Q: The target is a histidine phosphatase family protein from the Bacteroidota/Chlorobiota group: MKTLLLVRHAKSSWENAELTDFDRPLNERGLRDAPFMAKLTKEKGIAPDLIISSPAIRAITTARLFAKELKYSLRSIQTNEIIYTTGPKEILNMLSIVDDSKNCVMLFGHNPDMTAIANYLSDEDIENLPTAAVLCIDFYIESWSALSDETGKVRFYEYPKKYLKKN

The starting minibinder is: SSFWDEVFKKNNVDQILSIFAKILKAMSSKEEKEKILKELEKRLKKRFKDGKYKKLFEEIKYDFLND

A: The structures and binding effects that follow, however plausible, are computed predictions and not measurements.

Q: The first step is S18E, in the binder's second helix. The starting design has no reliable placement on the target, so the serine has no known partners. Would ordering this give me a better predicted binder?

A: No, a worse one. The placement stays uncertain, so contacts cannot explain the loss.

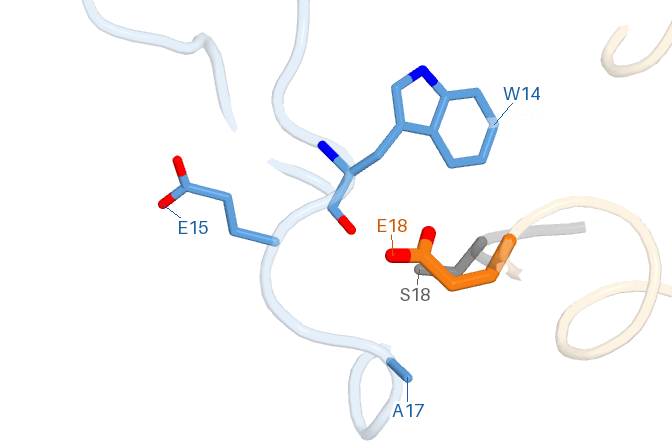
S18E near target W14, E15 and A17, with the old side chain gray, the new one orange and target residues blue. Throughout, dashed lines are the polar contacts of just the one model drawn; the text goes by what most predictions agree on, which may be fewer bonds.

Q: A21Y enlarges an alanine in the same binder helix, also without known partners. Is the prediction better, worse or a tie?

A: A tie. The aromatic ring brings no dependable docking.

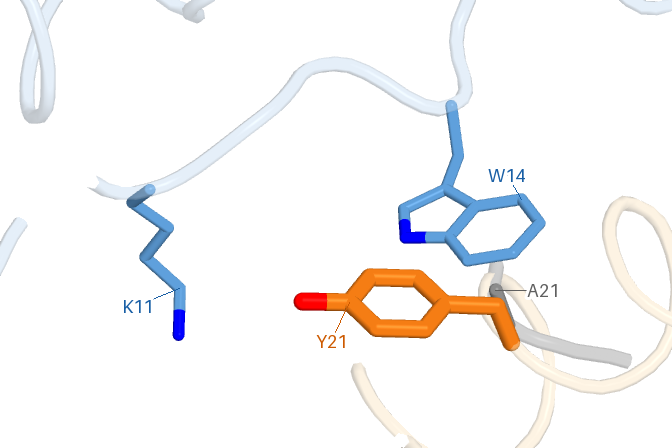
A21Y with target K11 and W14.

Q: Next come D14Y in helix 2, L56I in helix 4 and D67N at the binder's tail, none with established contacts. Is this expected to be at least as good as the running best?

A: Yes, it roughly matches it. The binder still has no clear position, and the start remains the running best.

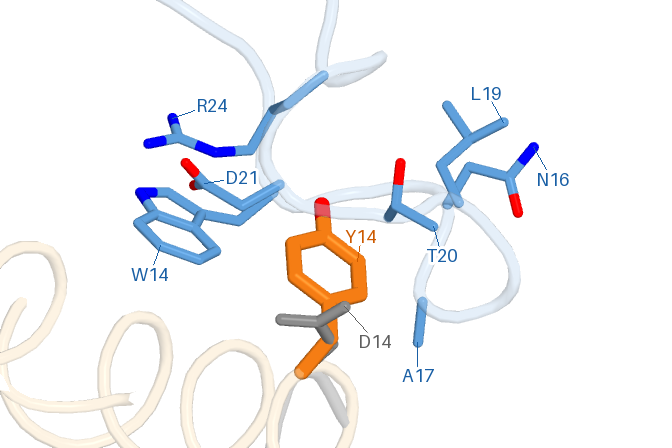
D14Y with target W14, D21 and R24.

Q: S18A and I60F change helices 2 and 4, where neither old residue has a known partner. Would I get a better predicted binder?

A: No, an equivalent one. Binder A18 is modelled against target A17 and binder F60 against target W14, but these nonpolar contacts bring no clear gain.

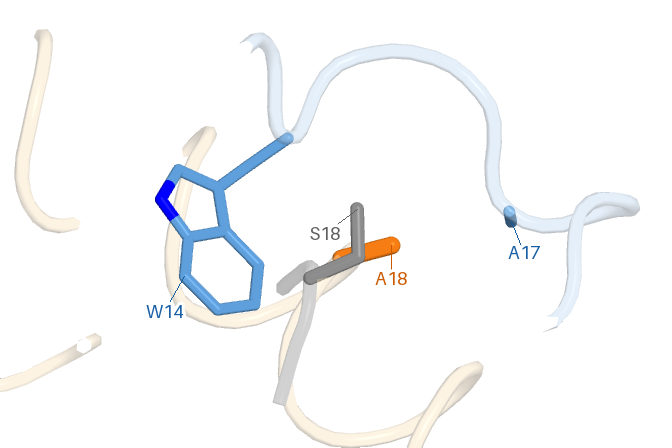
S18A with target W14 and A17.

Q: A21T puts a small polar side chain in place of that unassigned binder alanine. How would you tag the prediction?

A: Tie. As with tyrosine, the binding arrangement remains unresolved.

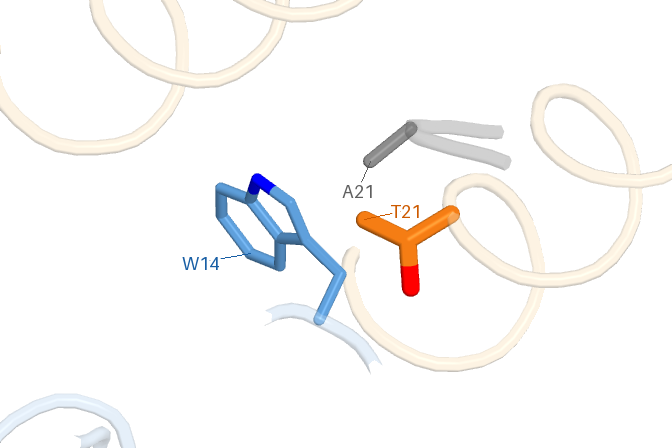
A21T with target W14.

Q: K22L in helix 2 and D67N at the tail each remove a charge with no known partner. Does the pair meet the running best's predicted standard?

A: No, it falls short. There is no trustworthy interface to show why, or which mutation is responsible.

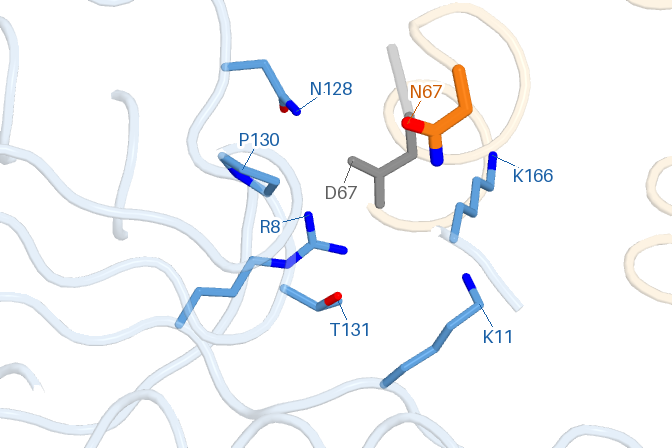
D67N with target R8, P130 and T131.

Q: L56R and N66Q both alter helix 4, at positions with no defined contacts. Would ordering them improve predicted binding?

A: No, it is about equal. Binder R56 packs against target D21 and Y84, forming a salt bridge to the first and a hydrogen bond to the second's backbone. Nearby target R58 may offset this by repelling it. Binder Q66 only grazes target E127 and N128.

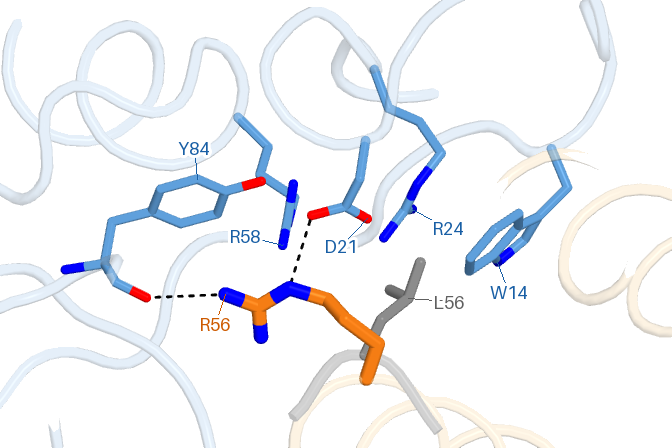
L56R with target D21, R58 and Y84.

Q: D14M replaces a helix 2 aspartate whose partners are unknown. Better, worse or tie in the predictions?

A: Better, and it becomes the running best. The binder now has a defined placement, with M14 against target W14, D21 and R24. A flexible, uncharged chain probably suits the tryptophan and avoids repelling the aspartate. Losing the charge may not be enough, since the variant containing tyrosine here only tied.

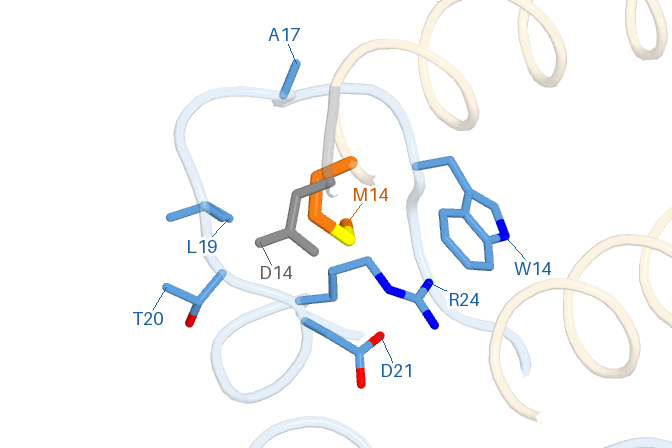
D14M with target W14, D21 and R24.

Q: On that design, K52L changes a binder loop residue that makes no lasting target contact. Is it predicted to hold the standard?

A: Yes, it matches it, but is not kept. The leucine finds no steady partner either. Elsewhere, binder E58 meets target P112 and binder Y62 meets target N111 and P112, without evident benefit.

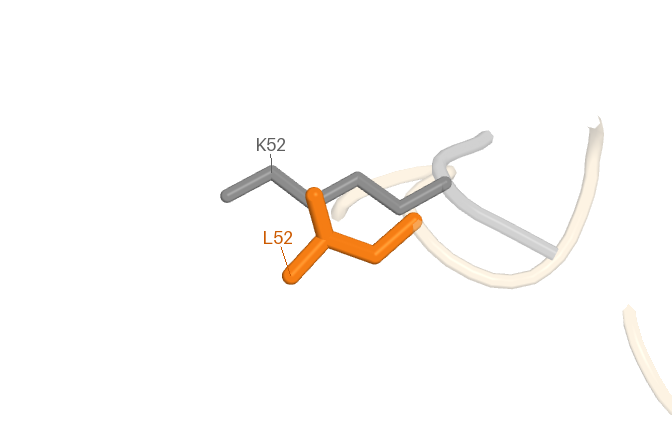
K52L, with no target residue close enough to be drawn.

Q: E59Q alters helix 4. The glutamate forms salt bridges with target R24 and R58, hydrogen-bonds to H9 and touches W14, though it lies near the like-charged D21. Would this be a better predicted binder?

A: No, a far worse one, and the reliable placement is lost. Glutamine keeps the shape but lacks the charge, suggesting that pairing with the two arginines anchors the binder.

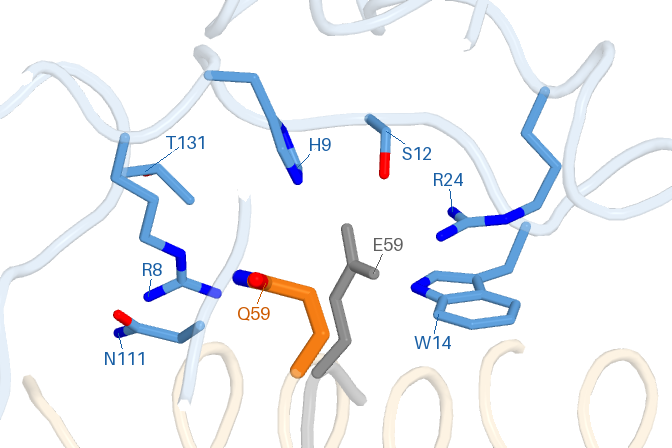
E59Q laid onto the earlier design's pose, with target R8, H9 and R24.

Q: Now take L17I, I60F and D63E. Binder L17 and I60 rest on target W14. Binder D63, in helix 4, forms a salt bridge with target R8, hydrogen-bonds to W14, and both touches K11 and bonds to it through the backbone. Which tag does the prediction get?

A: Worse. Binder I17 and F60 still meet target W14, though binder E59 no longer does. E63 keeps its hydrogen bonds and adds one to target S12, but loses the K11 packing and the R8 bridge, which passes to binder D67 as it settles against target P130. The longer acid may fit poorly, but it is not tested alone.

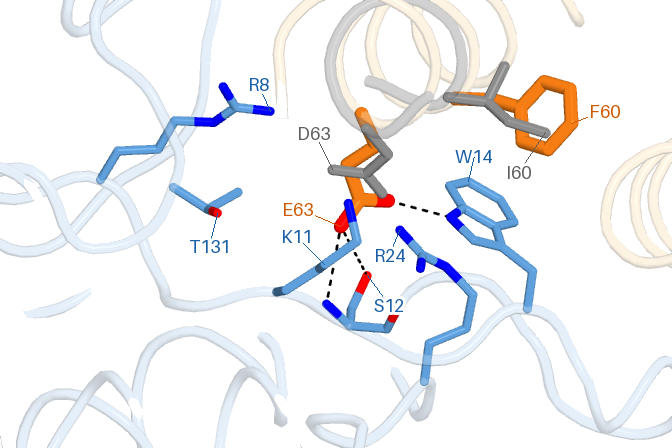
D63E and I60F with target R8, K11, S12 and W14.

Q: E59R reverses the charge of the binder glutamate that pairs with target R24 and R58. Does it clear the bar in the predictions?

A: No, it falls short, with no dependable docking. Losing the acid again seems the likely cause, though the contacts don't explain why glutamine fares even worse.

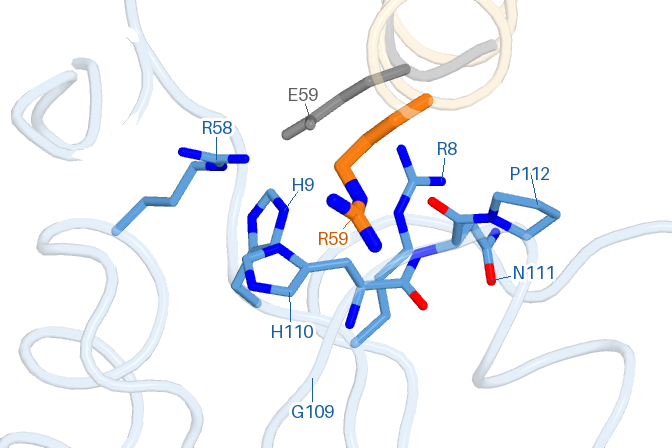
E59R laid onto the earlier design's pose, with target R8, H9 and R58.

Q: D63I and D67W replace two binder acids with hydrophobic residues. D63 engages target R8, K11 and W14, while D67 pairs with target K166. Would ordering this improve the predicted binding?

A: No, it is far worse, and the placement becomes uncertain. Neither replacement can form a salt bridge, which probably matters on this basic surface, though their effects can't be separated.

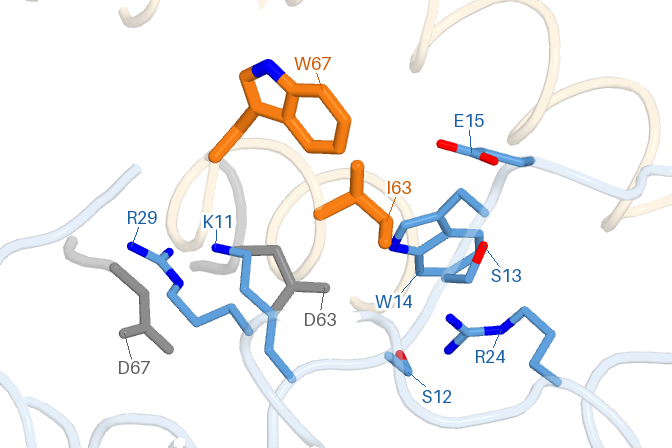
D67W and D63I laid onto the earlier design's pose, with target K11, S12 and W14.

Q: D63E, N66E and D67E lengthen those same two acids and add a third where binder N66 brushes target N128. What is the predicted tag?

A: Worse, again without a reliable placement. Negative charge alone seems insufficient. Side-chain reach may matter, or target E127 may repel binder E66.

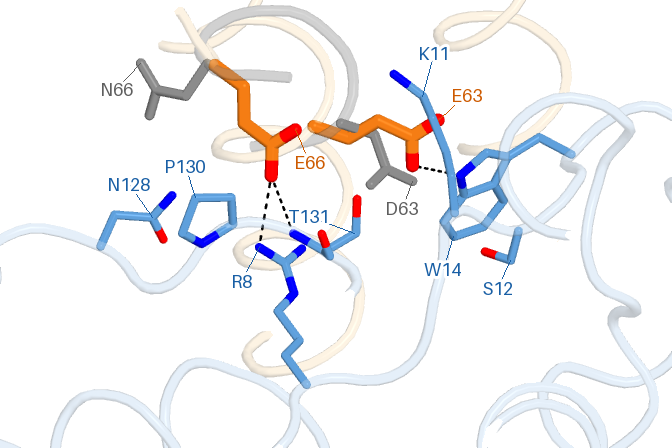
D63E and N66E with target R8, K11 and N128.

Q: K55R and I60F are both in helix 4. Binder K55 pairs with target D113 and hydrogen-bonds to the T86 backbone, while binder I60 lies against target W14. Is this expected to reach the running best?

A: Yes, and it surpasses it, so both are carried forward. R55 keeps the lysine's interactions and also bonds to the backbone of target Y84. Binder F60 stays on target W14, joined by F64 as E59 loses that contact, and binder Y62 meets target N111 and P112. Arginine's extra hydrogen-bond donors and aromatic packing could both help, but neither mutation is isolated.

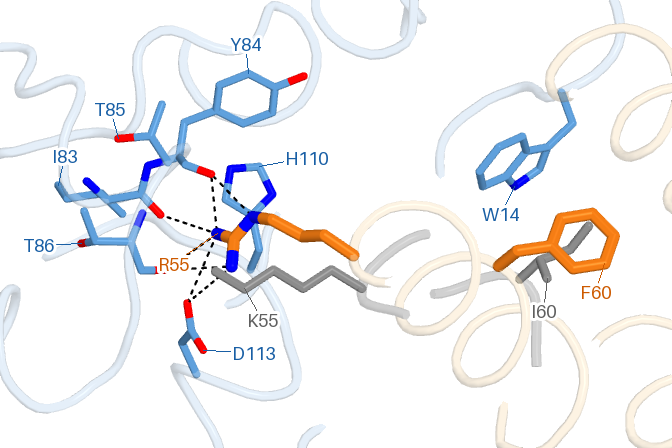
K55R and I60F with target W14, Y84, T86 and D113.

Q: Next are L56I, Y62S and N66Y, along the same helix. Binder L56 touches target W14 and D21, binder Y62 touches target N111, P112 and N128, and binder N66 touches N128. Would I get a better predicted binder?

A: Yes, a far better one, and all three are kept. I56 retains the leucine's partners, and binder M14 is again seen against target D21. S62 trades packing for hydrogen bonds to target R8 and N128. Y66 lies against target E127 and N128 and hydrogen-bonds to E127. A small polar residue at 62 and a ring at 66 may fit these loops more closely, but the gain belongs to the set.

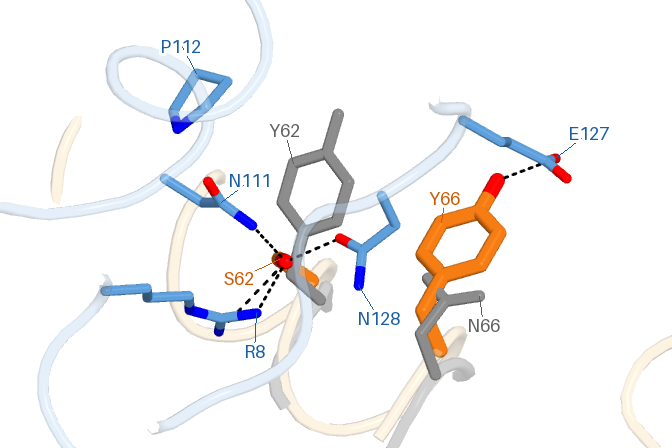
Y62S and N66Y with target R8, E127 and N128.

Q: Consider D63E with F64Y. Binder D63 now bridges to target R8 and hydrogen-bonds to W14, which binder F64 also touches. Better, worse or tie, as modelled?

A: Worse. Both replacements keep their W14 contacts, and binder D67 gains a backbone hydrogen bond with target K161. However, E63 switches its salt bridge from target R8 to K11. That again suggests aspartate has the more suitable length, although the tyrosine could contribute.

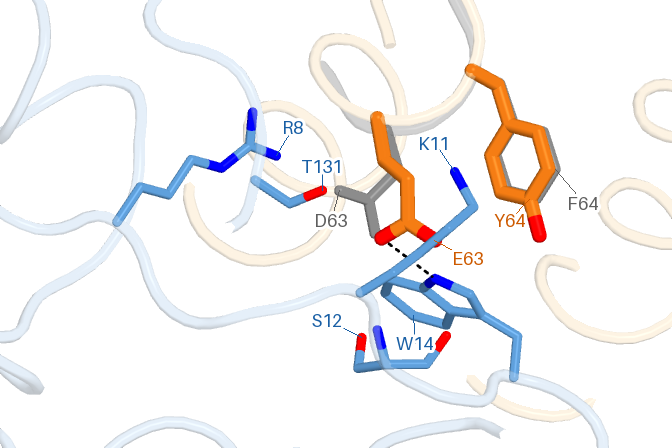
D63E and F64Y with target R8, K11 and W14.

Q: E59S and D67F remove two binder acids. E59 holds target H9, R24 and R58, while D67 now lies against target P130 and T131, bonding to the threonine's side chain and backbone. Does the prediction clear the bar?

A: No, it falls short. S59 only skims target R8, W14, R24 and R58, and F67 shifts to target K161 and K166. The lost salt bridges fit the earlier results at 59, though the lost tail bonds may also count.

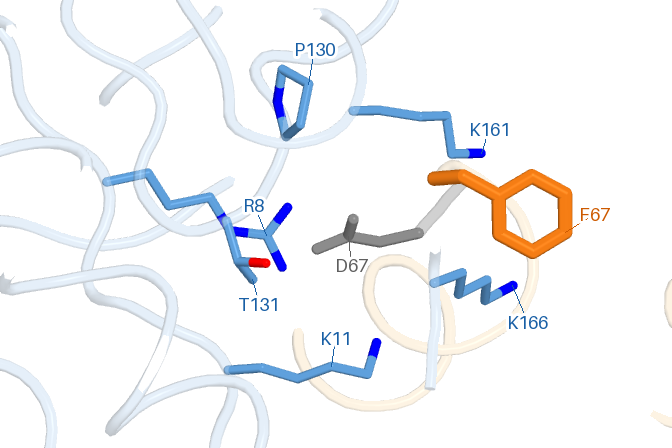
D67F with target P130, T131, K161 and K166.

Q: S18A removes a binder hydroxyl. The serine now hydrogen-bonds to the backbone of target W14 and E15 and touches A17. Would ordering it give a better predicted binder?

A: No, an equivalent one, so serine stays. Alanine keeps only the contact with target A17, suggesting that the hydrogen bonds add little.

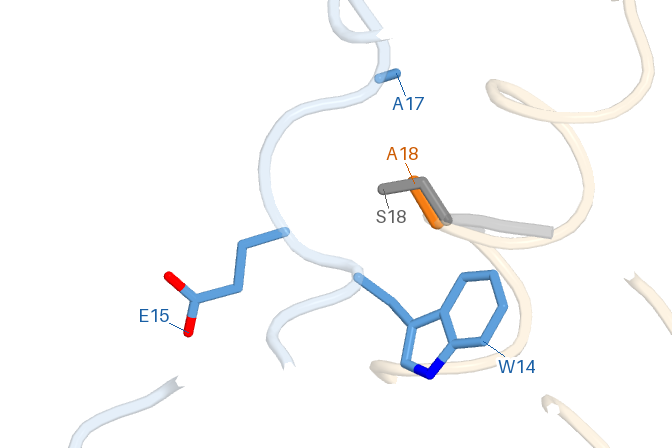
S18A with target W14, E15 and A17.

Q: Which design is best overall?

A: The one carrying D14M, K55R, L56I, I60F, Y62S and N66Y. It is predicted to bind far better than the start, with a confidently modelled interface.

Its sequence is: SSFWDEVFKKNNVMQILSIFAKILKAMSSKEEKEKILKELEKRLKKRFKDGKYKRIFEEFKSDFLYD

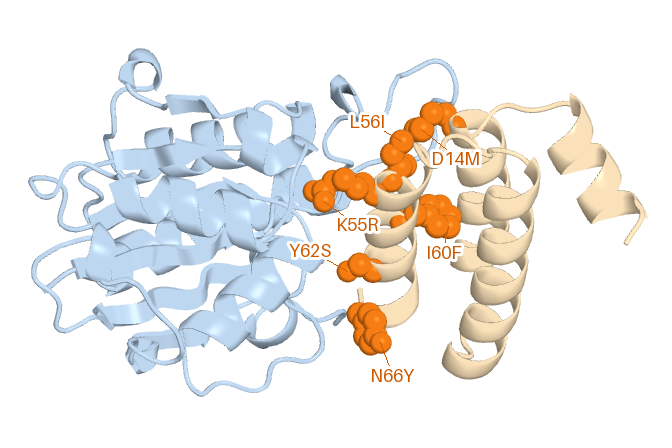
The final complex, with the target pale blue, the binder pale orange and side chains that differ from the start as orange spheres.

Q: What does this target want from a binder?

A: The predictions favor nonpolar side chains around target W14, supplied by binder M14, L17, A21, I56, F60 and F64. Of the kept mutations, only D14M is shown to help on its own.

They also favor precisely placed acids: glutamate at binder 59 for target H9, R24 and R58, and aspartate at 63 for target R8 and W14. Around these, the best design uses arginine at 55 for target D113 and the T86 backbone, serine at 62 for target R8 and N128, tyrosine at 66 for target E127 and N128, and aspartate at 67 for target T131.

The predictions argue most clearly against removing the acid at binder 59. Every variant that changes 63 also does worse, even with glutamate, although always alongside other mutations. At binder 18, they favor a small residue such as serine or alanine over glutamate.